Client: The target is a bacterial WYL domain-containing protein: MSFNEARQYVGMECTVAWRDRRGDVQERKLFISDVSFVPLYGICLITDYMEIRLDRVVSIRTADEMAQPTAA

The starting antibody Fv is: VH: QVQLVQSGAEVKKPGASVKVSCKASGYDFTIYLINWMRQAPGQGLEWMGWIPGQSGFPKYADKFQGRVTFTLDTSISTAYMELSRLRSDDTAVYYCARGDFSNGFALAYWGQGTLVTVSS VL: DVVMTQSPLSLPVTLGQPASISCRSSQSLLHHDGVNILHWYLQKPGQSPQLLIYKASNRASGVPDRFSGSGSGTDFTLKISRVEAEDVGVYYCMQRLHRPYTFGQGTKLEIK

The two are predicted to dock like this:
């Protein structure tokens, strides 16, 4: 995910999936406060919960992007 | 229970520095942002920036860039805000606050506030 | 910076009467996901701010149902259906979509 793509989610509560340091995918609902450079970590999503390296992000989904059509 | 307990009131002269503490309890301090706000007497609230518990790498509002420093001491679950080169218009109550997942991450946990008075 | 303008700035109210507070932002607070990133706080005398309403219309945990929020984009309203003595204080709207985060100047609610 590019820096410019990620910045579109600033100010949003999103479901974020990312790979942790062990390679396991984590998924959590997070508020994205910023996308910025963090020394020694690189470009990160800055959330109210934790900082997530942008190069480890698998997906970011909003409520609209997660919505399922009711009965097809 | 999440609690944020701040240090006591301070009186300072212009040109001095002040360091306000915010001791957290009831959660993993190495996670969550701590936001800092201030409120001048009879005035509204003003956001100063945040510090992530994980990296300790702060973000400051542009207005305070160069004068404010946020730090952490994770061994005692405490965040600090230091404001330097104090002026009389820095007189305010300073607050730390944290977001709450169950309330859309809105700032729901606030410290009790620390009055800093800057006068000659 | 996004300017948040509240009206009225002073609101004397008789106990049991309704109250209404307006908040207008200089930029839209509606994110393209359909969510308004606007919150309401009450600061009771001598206390720190407490969250009342998040995302324009959602009551925070423990907030009585006499409080309600509405509005979208640039115009928002906090309503109290029947004012009680414990509602005295200063009400602030806050936006968290655009940095720096900004607050309204406050509406002081007093009992007449």
């Amino acid at each position: 995910m590019s820096f410019n793509e990620a910045r579109q989610y600033v100010g949003m509560e999103c479901t974020v999936a990312w790979r942790d340091r062990r390679g396991d995918v984590q998924e959590r609902k997070l508020f994205i406060s910023d996308v910025s450079f963090v020394p020694l970590y690189g470009i990160c999503l800055i959330t109210d919960y934790m900082e997530i390296r942008l190069d480890r992000v698998v997906s970011i989904r909003t409520a609209d992007e997660m919505a399922q059509p009711t009965a097809a | 229970q999440v609690q944020l307990v701040q240090s006591g009131a301070e009186v300072k002269k212009p040109g001095a520095s002040v360091k306000v503490s915010c001791k957290a309890s009831g959660y993993d301090f190495t996670i969550y942002l701590i936001n800092w706000m201030r409120q001048a007497p009879g005035q509204g609230l003003e956001w100063m920036g945040w510090i992530p518990g994980q990296s300790g790498f702060p973000k400051y509002a542009d207005k305070f860039q160069g004068r404010v420093t946020f730090t952490l001491d994770t061994s005692i679950s405490t965040a600090y805000m230091e404001l330097s080169r104090l002026r009389s218009d820095d007189t305010a109550v300073y607050y730390c606050a944290r977001g709450d997942f169950s309330n859309g991450f809105a700032l729901a946990y606030w410290g009790q506030g620390t009055l800093v008075t800057v006068s000659s | 910076d996004v300017v948040m303008t509240q009206s009225p700035l002073s609101l004397p109210v008789t106990l049991g009467q309704p109250a209404s507070i307006s908040c207008r932002s200089s930029q839209s607070l509606l994110h393209h996901d359909g969510v308004n990133i606007l919150h309401w706080y009450l600061q009771k005398p001598g206390q720190s701010p407490q969250l009342l309403i998040y995302k324009a219309s959602n009551r925070a945990s423990g907030v009585p149902d006499r409080f309600s929020g509405s509005g979208s984009g640039t115009d928002f309203t906090l309503k109290i259906s029947r004012v009680e003595a414990e509602d005295v204080g200063v009400y602030y709207c806050m936006q968290r979509l655009h940095r720096p985060y900004t607050f309204g100047q406050g509406t002081k609610l007093e009992i007449k």

Consultant: All structures and binding outcomes here are computed, not measured.

Client: Numbering each chain sequentially, what does VL R96Q do? The arginine rests against target F31 and forms a salt bridge with D48.

Consultant: This candidate is a far poorer predicted binder, with no reliable placement on the target. Neutral glutamine probably cannot replace the charge pairing.

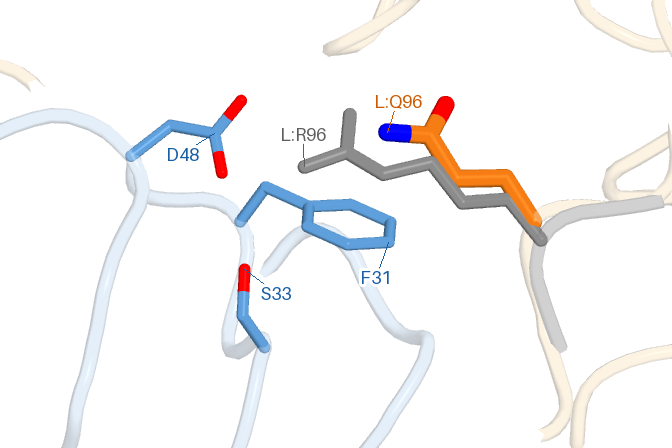
VL R96Q is overlaid on the baseline pose, with the old side chain gray, the new one orange, and target F31, S33 and D48 blue. Throughout, dashed lines are the polar contacts of just the one model drawn; a bond that most other predictions lack is treated as absent in the text.

Client: And VH P52R, where proline lies against target E51?

Consultant: It is a much poorer predicted binder, and its pose is uncertain. Arginine complements glutamate's charge, but may be too bulky here.

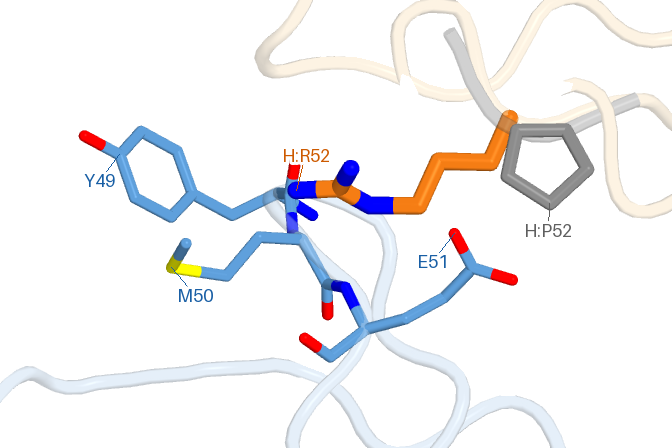
VH P52R is overlaid on the baseline pose near target Y49, M50 and E51.

Client: VL H31 hydrogen-bonds to the backbone of target V10 and touches M12. What about H31L?

Consultant: That gives a poorer predicted binder with no dependable pose. Leucine's side chain cannot hydrogen-bond, which likely matters.

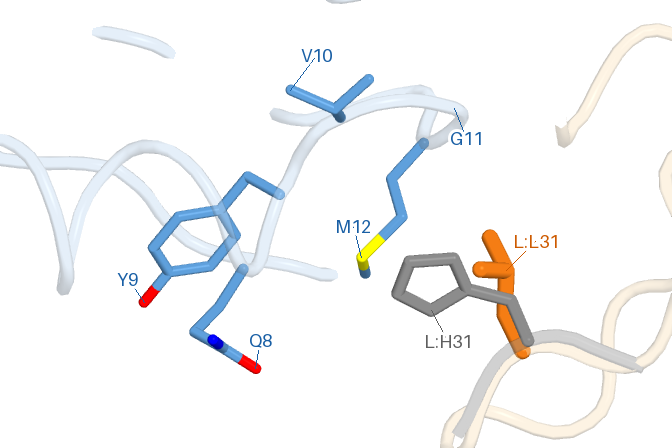
VL H31L is overlaid on the baseline pose near target V10, G11 and M12.

Client: How does VL R99K fare? The arginine pairs with target D34 and sits near target R7.

Consultant: It is a better predicted binder and becomes the baseline. Lysine touches D34 and hydrogen-bonds to the target's S33 backbone, while VH K59 gains a salt bridge with D34. Less repulsion from R7 may also help.

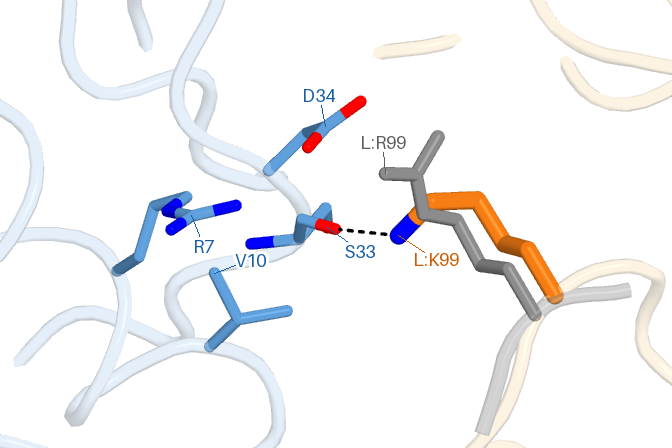
VL R99K appears with target R7, S33 and D34.

Client: VH S55 hydrogen-bonds to target E51 through both backbone and side chain. What happens with S55N?

Consultant: The result is a far poorer predicted binder that cannot be placed reliably. Asparagine may be too long to preserve those bonds.

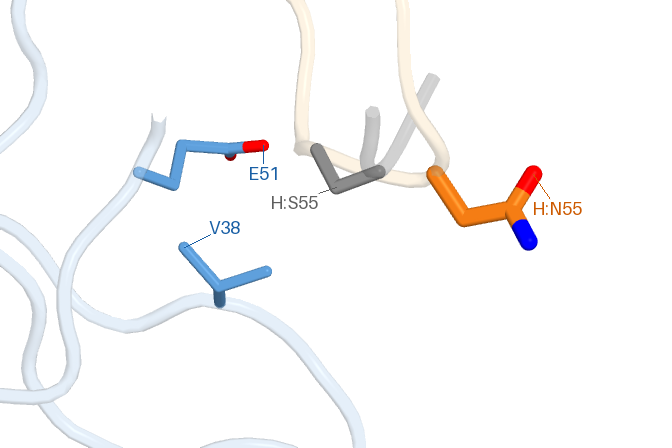
VH S55N is overlaid on the baseline pose near target V38 and E51.

Client: What about VH I31T, where isoleucine leans on target Y49?

Consultant: This better predicted binder becomes the baseline, retaining VL R99K. Threonine still touches Y49, so the contacts leave the gain unexplained.

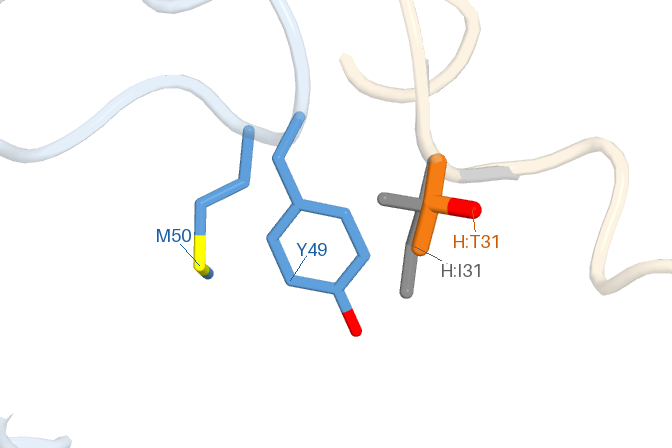
VH I31T appears with target Y49 and M50.

Client: VH G99, in CDR-H3, only grazes target D48. And G99R?

Consultant: It is a much poorer predicted binder. Arginine hydrogen-bonds to target S33 and touches D48, but D48 loses its salt bridge with VL R96 and its backbone bond with VH L33. The added bulk seems to disrupt more valuable contacts than it makes.

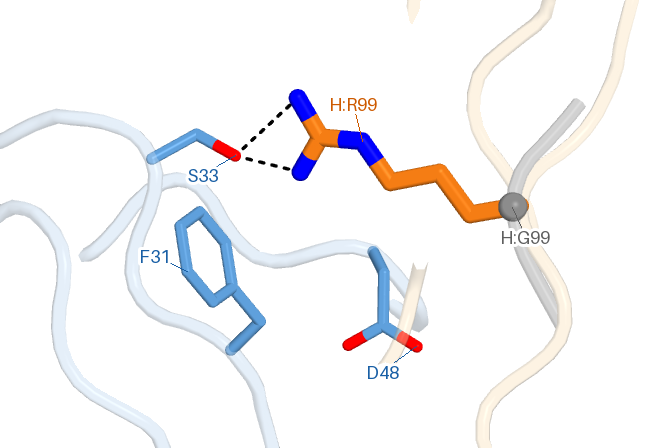
VH G99R appears with target F31, S33 and D48.

Client: VH L33 sits against target T47 and D48, bonding backbone to backbone with the latter. What does L33I do?

Consultant: It makes a poorer predicted binder. The same contacts persist and do not explain why; branching nearer the backbone may fit less comfortably.

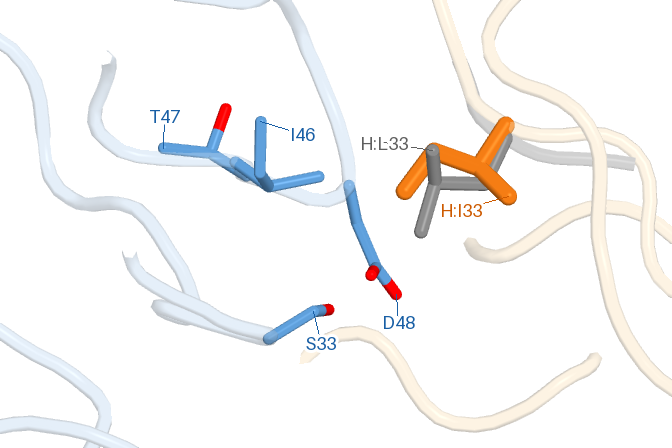
VH L33I appears with target I46, T47 and D48.

Client: And VL K55E, where lysine forms a salt bridge with target E13?

Consultant: The candidate is a poorer predicted binder. Glutamate puts a negative charge beside E13, probably repelling it. The baseline's salt bridges from VH K59 and VL K99 to target D34 also disappear.

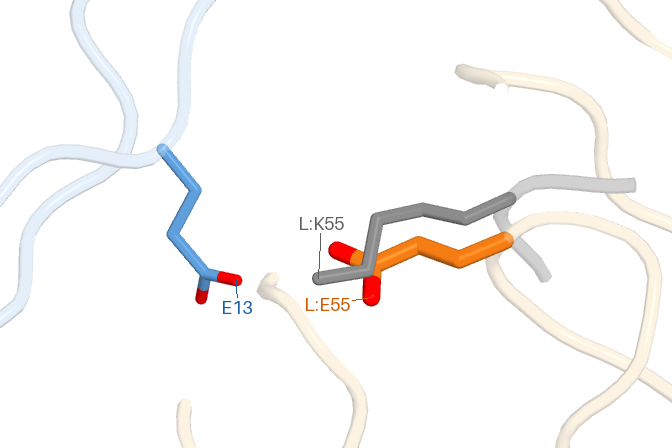
VL K55E appears with target E13.

Client: Returning to the proline against target E51, how does VH P52A fare?

Consultant: Alanine yields a poorer predicted binder. It still touches E51, but contacts shift at VH Q54 and F57. Since arginine also loses here, proline's rigidity may help shape CDR-H2.

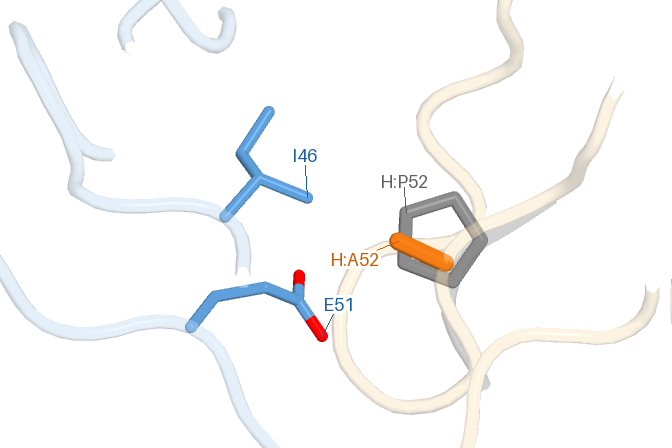
VH P52A appears with target I46 and E51.

Client: What about VH L33Q, at the leucine contacting target T47 and D48?

Consultant: That is a far poorer predicted binder, without a trustworthy pose. Together with isoleucine, it suggests that both leucine's hydrophobicity and its shape matter.

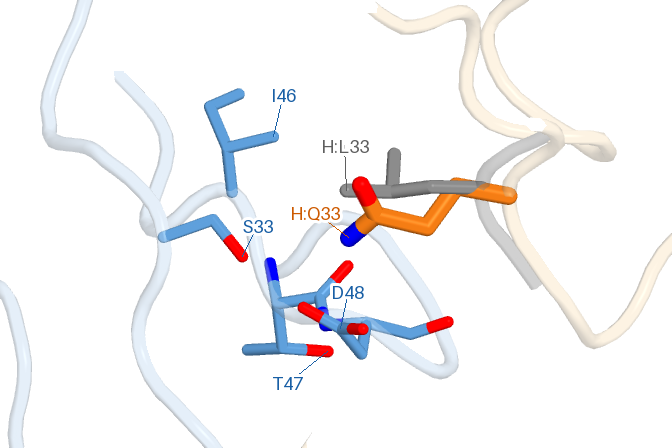
VH L33Q is overlaid on the baseline pose near target I46, T47 and D48.

Client: In this baseline, VH S55 touches target Y41 besides bonding to E51. And S55I?

Consultant: A much poorer predicted binder results, its placement uncertain. Isoleucine, like asparagine, adds bulk and removes the hydroxyl, so a small hydrogen-bond donor seems preferred.

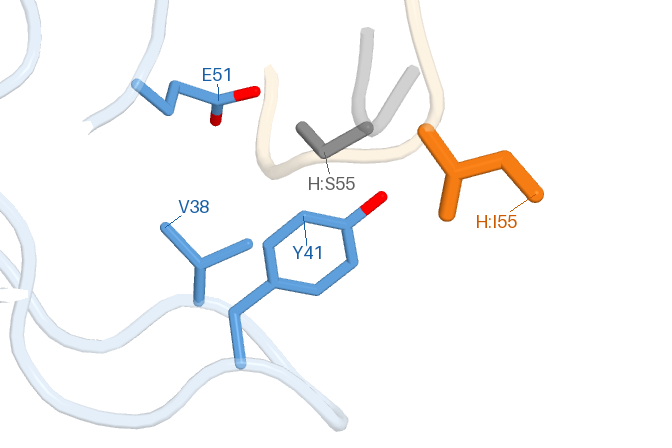
VH S55I is overlaid on the baseline pose near target V38, Y41 and E51.

Client: VL K99 bonds to the target's S33 backbone and pairs with D34. What does K99W do?

Consultant: It is a poorer predicted binder. Tryptophan makes no lasting target contact, probably because it lacks lysine's charge and flexibility.

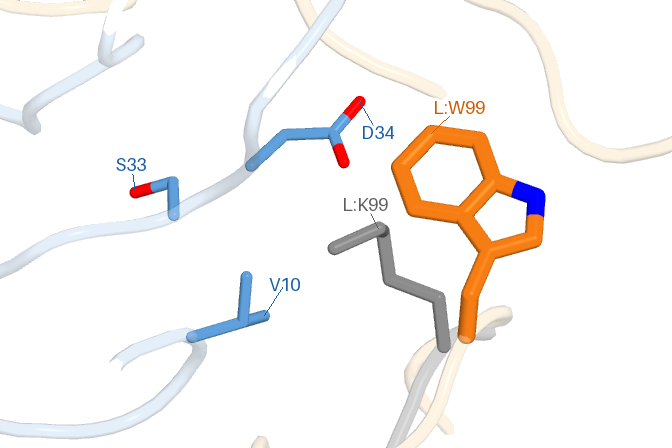
VL K99W appears with target V10, S33 and D34.

Client: How about VH D100S? That aspartate has no consistent contact with the target.

Consultant: The mutation gives a better predicted binder and joins the baseline. Serine makes no consistent contact either, and VH L33 stops touching target T47, so the contacts offer no explanation. Removing a negative charge facing a fairly acidic site might help.

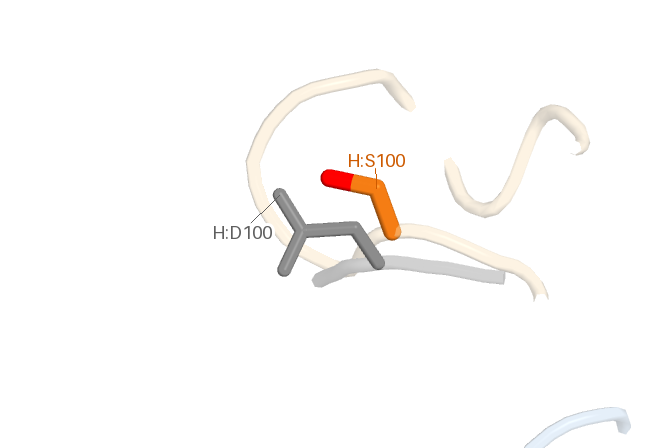
VH D100S appears with no target residue close enough to draw.

Client: And VH G99D, at the glycine that brushes target D48?

Consultant: It is a far poorer predicted binder, with no settled pose. Repulsion from D48 may contribute, but both charges lose here, which points to limited room or a need for glycine's flexibility.

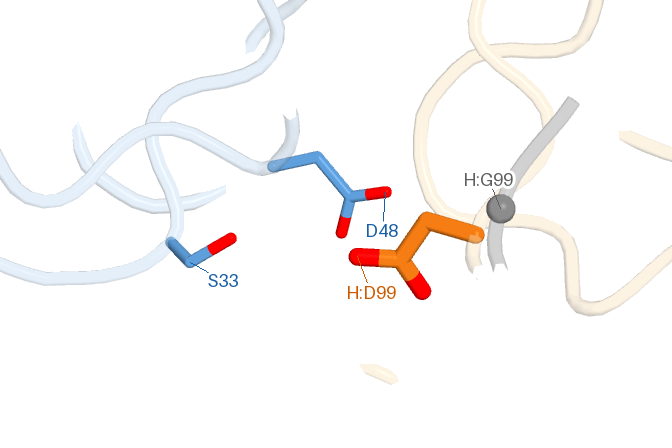
VH G99D is overlaid on the baseline pose near target S33 and D48.

Client: Which candidate ranks highest overall?

Consultant: The one combining VH I31T/D100S with VL R99K, a far better predicted binder than the start: VH: QVQLVQSGAEVKKPGASVKVSCKASGYDFTTYLINWMRQAPGQGLEWMGWIPGQSGFPKYADKFQGRVTFTLDTSISTAYMELSRLRSDDTAVYYCARGSFSNGFALAYWGQGTLVTVSS VL: DVVMTQSPLSLPVTLGQPASISCRSSQSLLHHDGVNILHWYLQKPGQSPQLLIYKASNRASGVPDRFSGSGSGTDFTLKISRVEAEDVGVYYCMQRLHKPYTFGQGTKLEIK

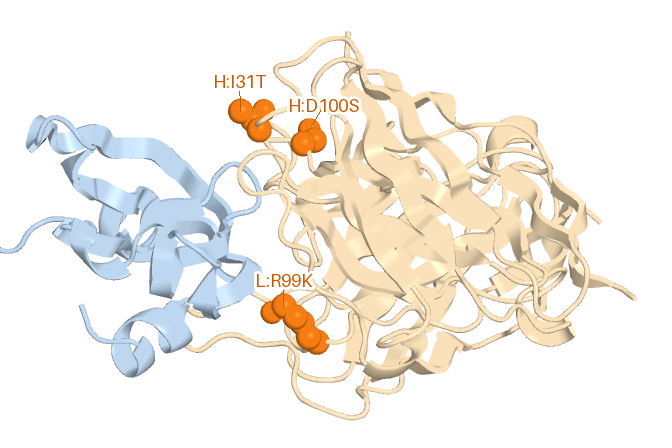
The final complex shows the target pale blue and the binder pale orange, with VH I31T/D100S and VL R99K as orange spheres.

Client: What does this target want from a binder?

Consultant: The predictions favor positive side chains facing its acidic ones: VL R96 at target D48, VL K55 at target E13, and VH K59 and VL K99 at target D34. At VL 99, lysine outranks arginine and tryptophan.

They also favor closely fitted hydrogen bonds. VH S55 supplies a small hydroxyl to target E51, with rigid VH P52 alongside, and VL H31 reaches the target's V10 backbone. VH Y32 and L33 pair their backbones with the target's loop at Y49 and D48, with leucine preferred at VH 33.

Aromatic packing comes from VH F105 on the target's K29 to F31 strand and VH W50 on target D34 and I46, though no candidate tests either. Small polar residues are favored at VH 31 and 100, for unclear reasons.

The predictions argue against adding bulk at VH 52, 55 or 99, placing an acid opposite target E13, or removing the polar groups at VL 31 and 99 or the charge at VL 96.